# Nanobody substitutions against MazG

The target is the putative catalytic core domain-containing protein of NTP pyrophosphohydrolase MazG from *Mycobacterium dioxanotrophicus*.

Target sequence: MDQENTMKDWEQPYTDAANEILREAESARAKFAPFNSSHEGYAVIAEELDELWDDVKGNDVPHAIEEAVQVGAMALRFIADMRAKYGRLSDGALARIAREAEADR

Starting nanobody (each chain numbered sequentially): DVQLVESGGGLVQPGGSLRLSCAASESNISLYYWAWYRQGPGEQRELVAVIRRSGGTIYADSVKGRFTISRDNAKNMVYLLMSNLRPEDTAVYYCNRLYYQPWGQGTQVTVSS

Computed backbone of the complex, before any changes:
Amino acid sequence: MDQENTMKDWEQPYTDAANEILREAESARAKFAPFNSSHEGYAVIAEELDELWDDVKGNDVPHAIEEAVQVGAMALRFIADMRAKYGRLSDGALARIAREAEADR
Amino acid sequence: DVQLVESGGGLVQPGGSLRLSCAASESNISLYYWAWYRQGPGEQRELVAVIRRSGGTIYADSVKGRFTISRDNAKNMVYLLMSNLRPEDTAVYYCNRLYYQPWGQGTQVTVSS
């Protein structure tokens, strides 16, 4: 079946975006220390999201795409940095984090 | 190109209060997120508080309910009101645009009896 033997047309644009996000995350990590806390990482993502909204309000789609890459890159860094940081924590600290996330639902 | 001057630190007893100030020389502070960080002896610098462009706030768990970040846009000033201070709050406190470099000299806060 021809579709099953080739990449679907919609997959390549998603792959390209993912690679752009990864490259940006790596570039940022080369310049800056890892996020020191989840509060810091959240605040950085929130600021990038505010920048994205500014571009959307102005109908500036090219710049909105650039800001969306920043949002994705900072989210990728959040995942990597928090996993690395909490992989060095005790089981008790990880359990507390899980309870706090559950409470926020 | 942005100059940041932290001030208002000092020696205070446990349970006391202190207000830190941050003067920004070049920018309209309402366009950015601003943060206070602190670094205790032998520790990594950690986020304490953030004020968003909207005026909304984010606090580290260790200071929530005791510290208040605020700003005065007309004076280009960011503040950190610290209440019910504890020995564990002893640190050099830094103000900056969220996640921005370079850092200023900071202002020392020492909580001791």

All structures and binding changes here are computed predictions, not laboratory observations.

## 1. I58G

Q: The binder's CDR2 Ile58 rests against the target's His39, Tyr42 and Ala43. If I58G were the only change, would binding stay the same?

A: No, predicted binding falls sharply, and no reliable pose emerges. Glycine probably leaves this patch uncovered. The starting design stays.

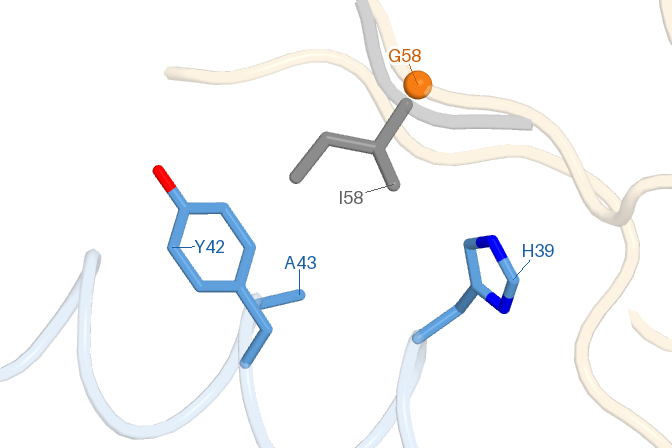
I58G overlaid on the earlier pose near His39, Tyr42 and Ala43, with old side chains gray, new ones orange and target residues blue. In every panel, a dashed line is a polar contact in that particular model; the text goes by what most predictions agree on, which may be fewer bonds.

## 2. V50T and Q101L

Q: CDR2 Val50 contacts the target's Ala43, and CDR3 Gln101 grazes its Phe32. Can I order V50T with Q101L without risking binding?

A: No, expect a large loss, with placement uncertain. Either substitution could be responsible, and neither is kept.

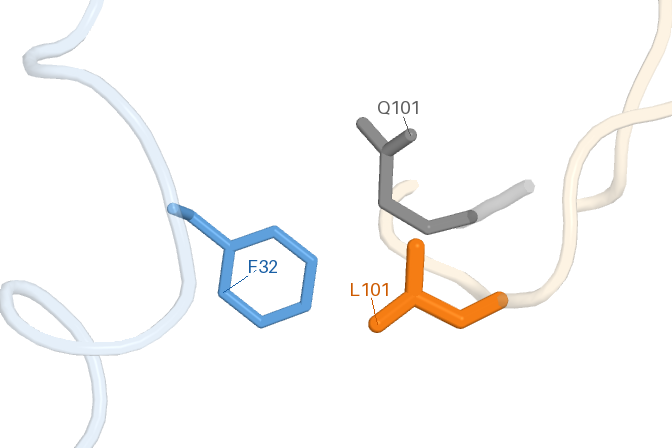
Q101L beside target Phe32.

## 3. Y33N

Q: CDR1 Tyr33 lies against the target's Ala43, Ala46, Glu47 and Asp50, hydrogen-bonding with all but Ala43. Should Y33N leave binding intact?

A: No, the prediction is far worse, without a dependable pose. Asparagine probably cannot replace the ring's reach and broad surface.

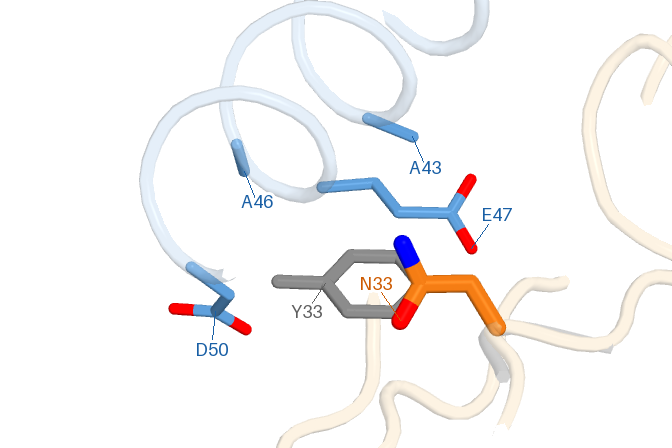
Y33N overlaid near target Ala43, Ala46, Glu47 and Asp50.

## 4. R52H

Q: CDR2 Arg52 only brushes the target's Tyr42, Ala46 and Asp50. True or false: R52H weakens binding.

A: True, modelled binding is much weaker and the pose unresolved. Such light contacts do not explain the loss.

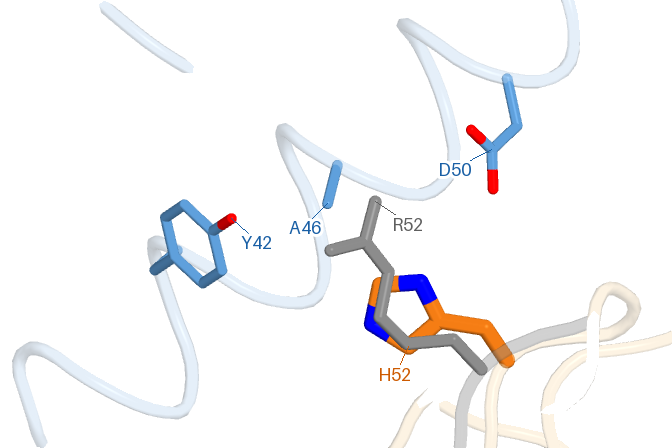
R52H near target Tyr42, Ala46 and Asp50.

## 5. Y33R

Q: The binder's Tyr33 touches the target's acidic Glu47 and Asp50. Does Y33R hold the target more firmly?

A: No, far less firmly in the model, which cannot settle on a placement. A complementary charge apparently cannot replace the aromatic ring.

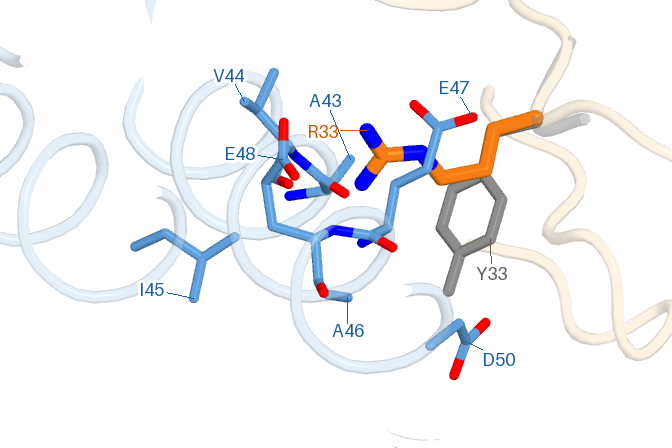
Y33R overlaid near target Ala43, Ala46, Glu47 and Asp50.

## 6. Y32P

Q: CDR1 Tyr32 skims the target's Glu47. With Y32P alone, would binding stay the same?

A: No, computed binding drops steeply, leaving the pose in doubt. Proline restricts the backbone and may displace the neighboring Tyr33.

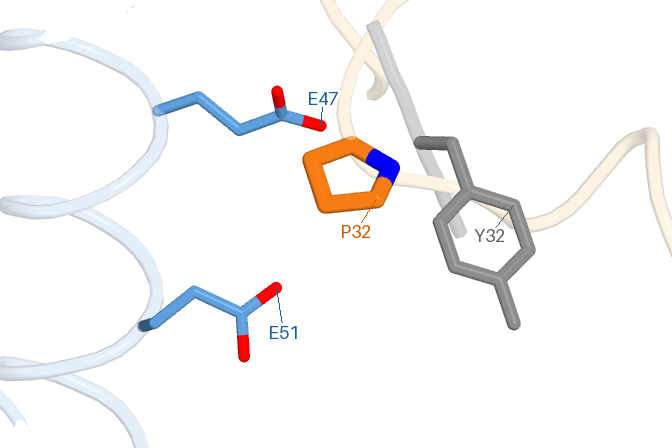
Y32P overlaid near target Glu47 and Glu51.

## 7. I58L

Q: The binder's Ile58 covers the target's His39, Tyr42 and Ala43. Can I safely order I58L?

A: No, binding likely drops, though less than with glycine, and the pose is unreliable. Leucine is equally large but branches differently, so shape seems to matter.

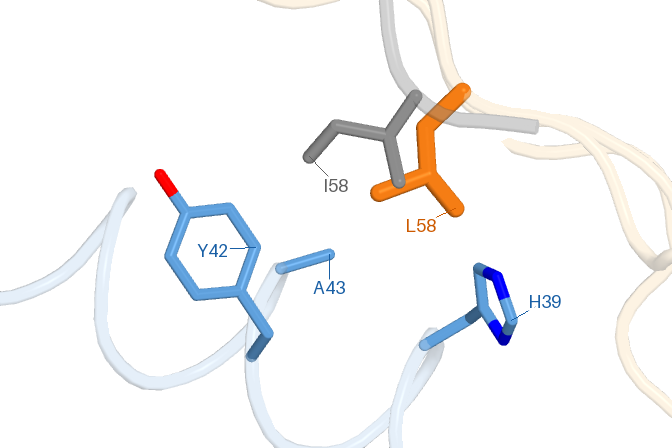
I58L near target His39, Tyr42 and Ala43.

## 8. R53Q

Q: CDR2 Arg53 forms salt bridges with the target's Asp50 and Asp54, also packing against Asp50 and hydrogen-bonding to its backbone. Should R53Q preserve binding or change it?

A: Change it, much for the worse, in a prediction with no clear pose. Neutral glutamine cannot form salt bridges, which probably accounts for the loss.

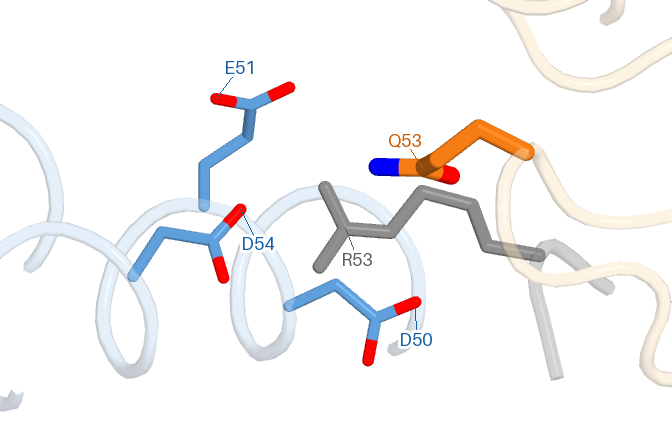
R53Q near target Asp50, Glu51 and Asp54.

## 9. R53I

Q: The same Arg53 both packs and pairs charges with the target. True or false: R53I weakens binding.

A: True, predicted binding falls heavily and placement is uncertain. A hydrocarbon side chain seems ill suited to these carboxylates.

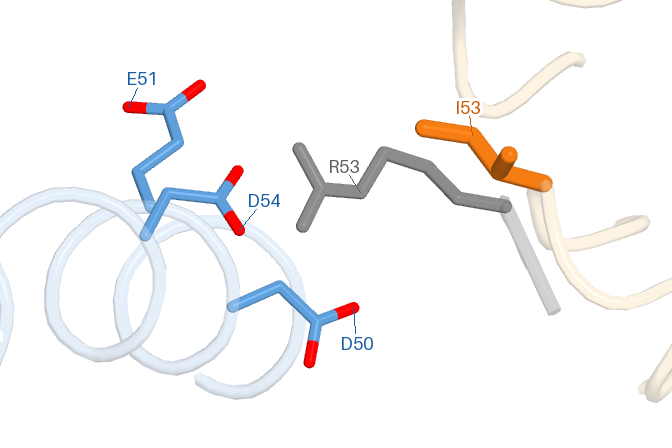
R53I near target Asp50, Glu51 and Asp54.

## 10. Q101N

Q: The binder's Gln101 makes only glancing contact with the target's Phe32. Does Q101N bind more firmly than the best design so far?

A: Yes, the model predicts firmer binding. Asn101 packs against the target's Phe32 and hydrogen-bonds to its Lys31 backbone. The shorter side chain probably positions the amide better. Q101N carries forward.

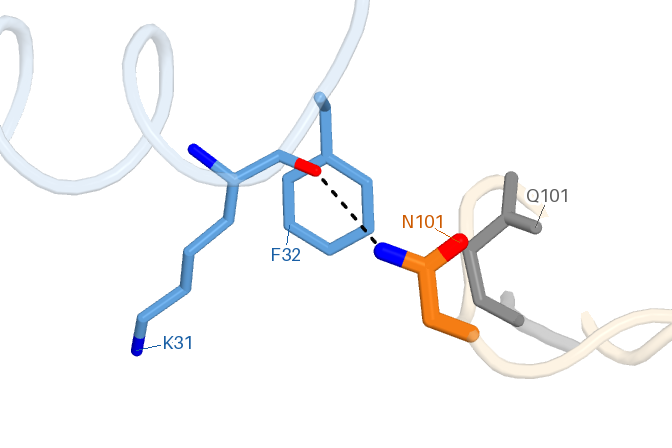
Q101N beside target Lys31 and Phe32.

## 11. I58L and Y99F

Q: Ile58 meets the target's His39, Tyr42 and Ala43. CDR3 Tyr99 contacts the target's Phe32, Phe35, Glu40, Val44 and Arg77, hydrogen-bonding to Arg77 and the Ala33 backbone. Would binding stay the same with I58L and Y99F?

A: No, it is predicted to plunge, with no trustworthy pose. I58L was already unfavorable alone, so the cost of losing the tyrosine hydroxyl is unclear. Neither is kept.

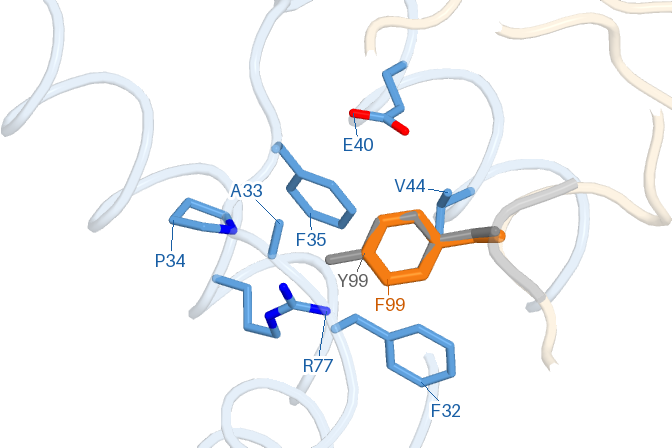
Y99F near target Phe32, Phe35, Glu40, Val44 and Arg77.

## 12. Y33E and L98K

Q: Tyr33 engages the target's Ala46, Glu47 and Asp50, while CDR3 Leu98 sits on its Ala43 and Val44. Can I order Y33E with L98K without worry?

A: No, expect much weaker binding and an uncertain pose. Glutamate may repel the target's acids, and lysine may suit a nonpolar patch poorly, but their effects cannot be separated.

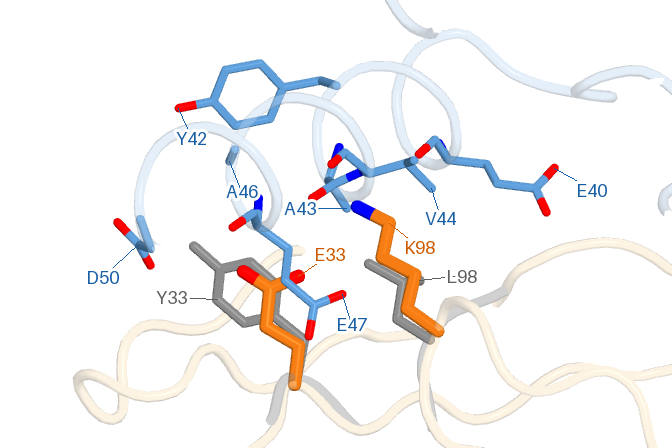
Y33E and L98K overlaid near target Ala43, Val44, Glu47 and Asp50.

## 13. Y99L

Q: The binder's Tyr99 reaches the target's Phe32, Ala33, Phe35, Glu40, Val44 and Arg77. Should Y99L leave binding intact or change it?

A: Change it, for the better in the prediction. Leu99 retains only packing against the target's Phe32 and Val44, while the binder's Tyr33 regains contact with target Ala43. Lost contacts do not explain a gain; perhaps a smaller residue lets the binder seat better. Y99L carries forward.

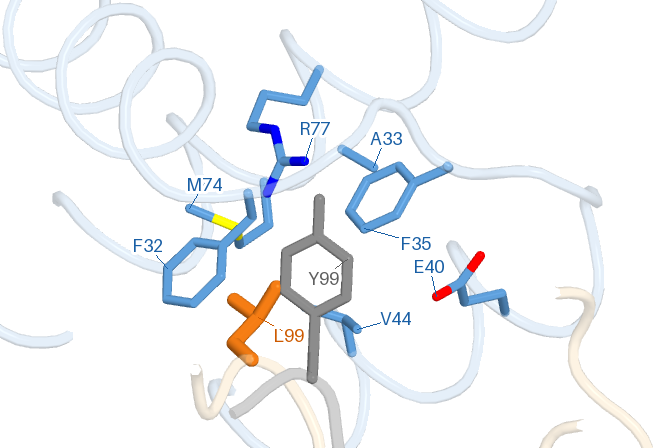
Y99L near target Phe32, Phe35, Val44 and Arg77.

## 14. R52Q and L99N

Q: Arg52 lightly touches the target's Tyr42, Ala46 and Asp50, and Leu99 contacts its Phe32 and Val44. True or false: R52Q with L99N weakens binding.

A: False, computed binding strengthens. Asn99 keeps that packing and adds a hydrogen bond to the target's Arg77. Gln52 merely grazes target Ala46, and the binder's Tyr33 loses its Ala43 contact. The new bond may help, but neither substitution is tested alone. Both carry forward.

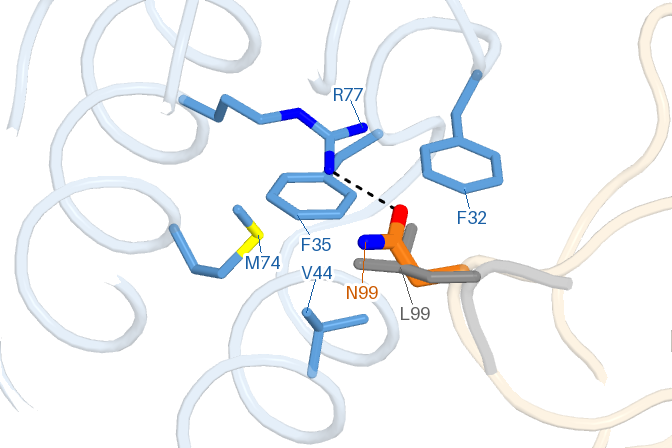
L99N near target Phe32, Val44 and Arg77.

## 15. R53K

Q: The binder's Arg53 leans on the target's Asp50 and pairs with both Asp50 and Asp54. Does R53K bind more firmly than the best design so far?

A: No, about as firmly in the model. Lys53 forms salt bridges with the target's Glu51 and Asp54, suggesting that positive charge matters more than the exact partner. Arg53 stays.

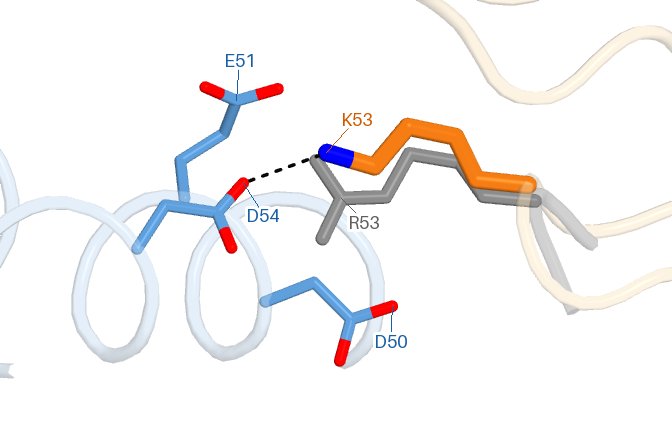
R53K near target Asp50, Glu51 and Asp54.

## 16. L98E

Q: The binder's Leu98 lies against the target's Ala43 and Val44. If L98E were the only difference, would binding hold?

A: No, predicted binding decreases greatly, with no convincing pose. Burying a carboxylate on this nonpolar patch, close to the target's Glu47, is probably costly.

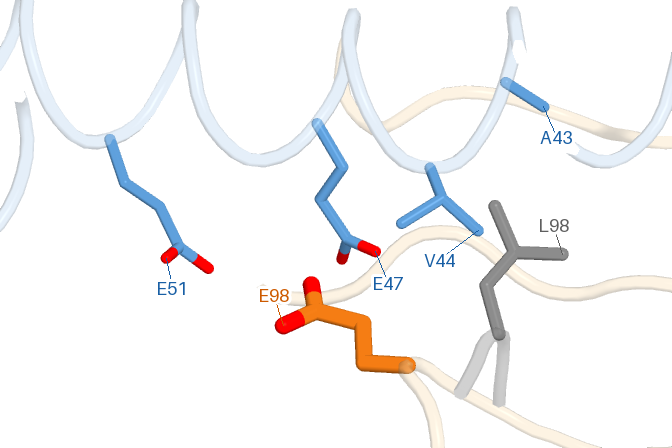
L98E overlaid near target Ala43, Val44, Glu47 and Glu51.

## 17. R53E

Q: The binder's Arg53 pairs with the target's Asp50 and Asp54. Can I order R53E without losing binding?

A: No, expect a severe drop and an undetermined pose. Reversing the charge likely turns attraction into repulsion.

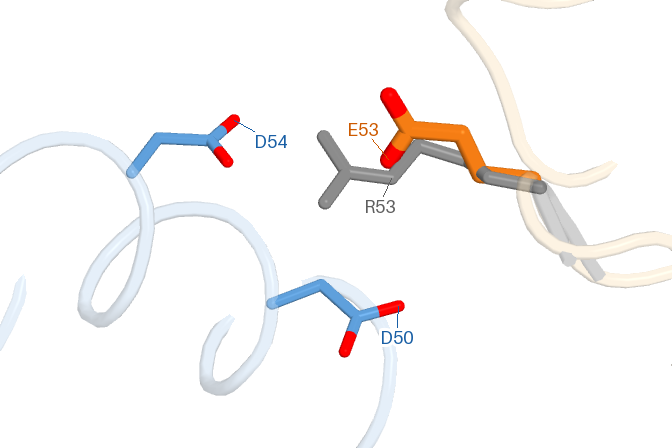
R53E overlaid near target Asp50 and Asp54.

## 18. Y59M

Q: CDR2 Tyr59 now scarcely reaches the target's His39. Should Y59M leave binding intact or change it?

A: Leave it essentially intact, the model predicts. Met59 is just as peripheral, so this side chain probably contributes little. Tyr59 stays.

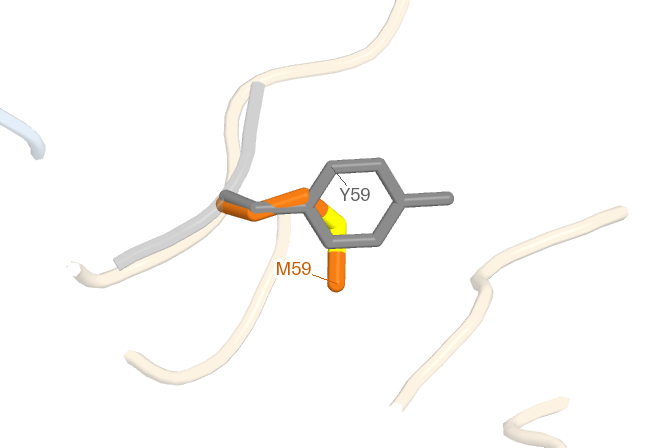
Y59M, with no target residue close enough to draw.

## What the predictions favor

The best design overall is design 14, carrying R52Q, Y99N and Q101N relative to the start. Its predicted binding is far better, with moderate confidence in the interface.

Final sequence: DVQLVESGGGLVQPGGSLRLSCAASESNISLYYWAWYRQGPGEQRELVAVIQRSGGTIYADSVKGRFTISRDNAKNMVYLLMSNLRPEDTAVYYCNRLNYNPWGQGTQVTVSS

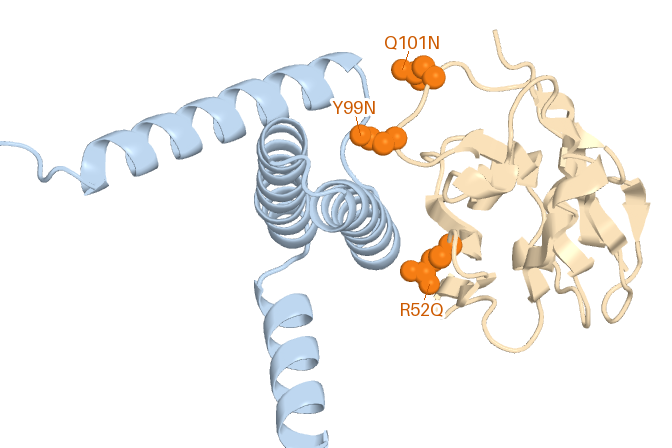
The final complex, with the target pale blue, the binder pale orange and changed side chains as orange spheres.

Along the target's helix from His39 to Asp54, the predictions favor a binder with tyrosine at 33 over Ala46, Glu47 and Asp50, and arginine or lysine at 53 facing the acidic cluster. They favor isoleucine at 58 against His39, Tyr42 and Ala43, and leucine at 98 against Ala43 and Val44. The binder's framework Tyr37, Gln44 and Leu47 also contact the target but go untested.

Near the target's Phe32, compact side chains are favored: leucine or asparagine at binder position 99, and asparagine at 101. The asparagines can hydrogen-bond to the target's Arg77 and Lys31 backbone, respectively.

The predictions argue against neutral or acidic residues at binder position 53, glutamate at 98, replacing Tyr33 or Ile58, proline at 32 and histidine at 52.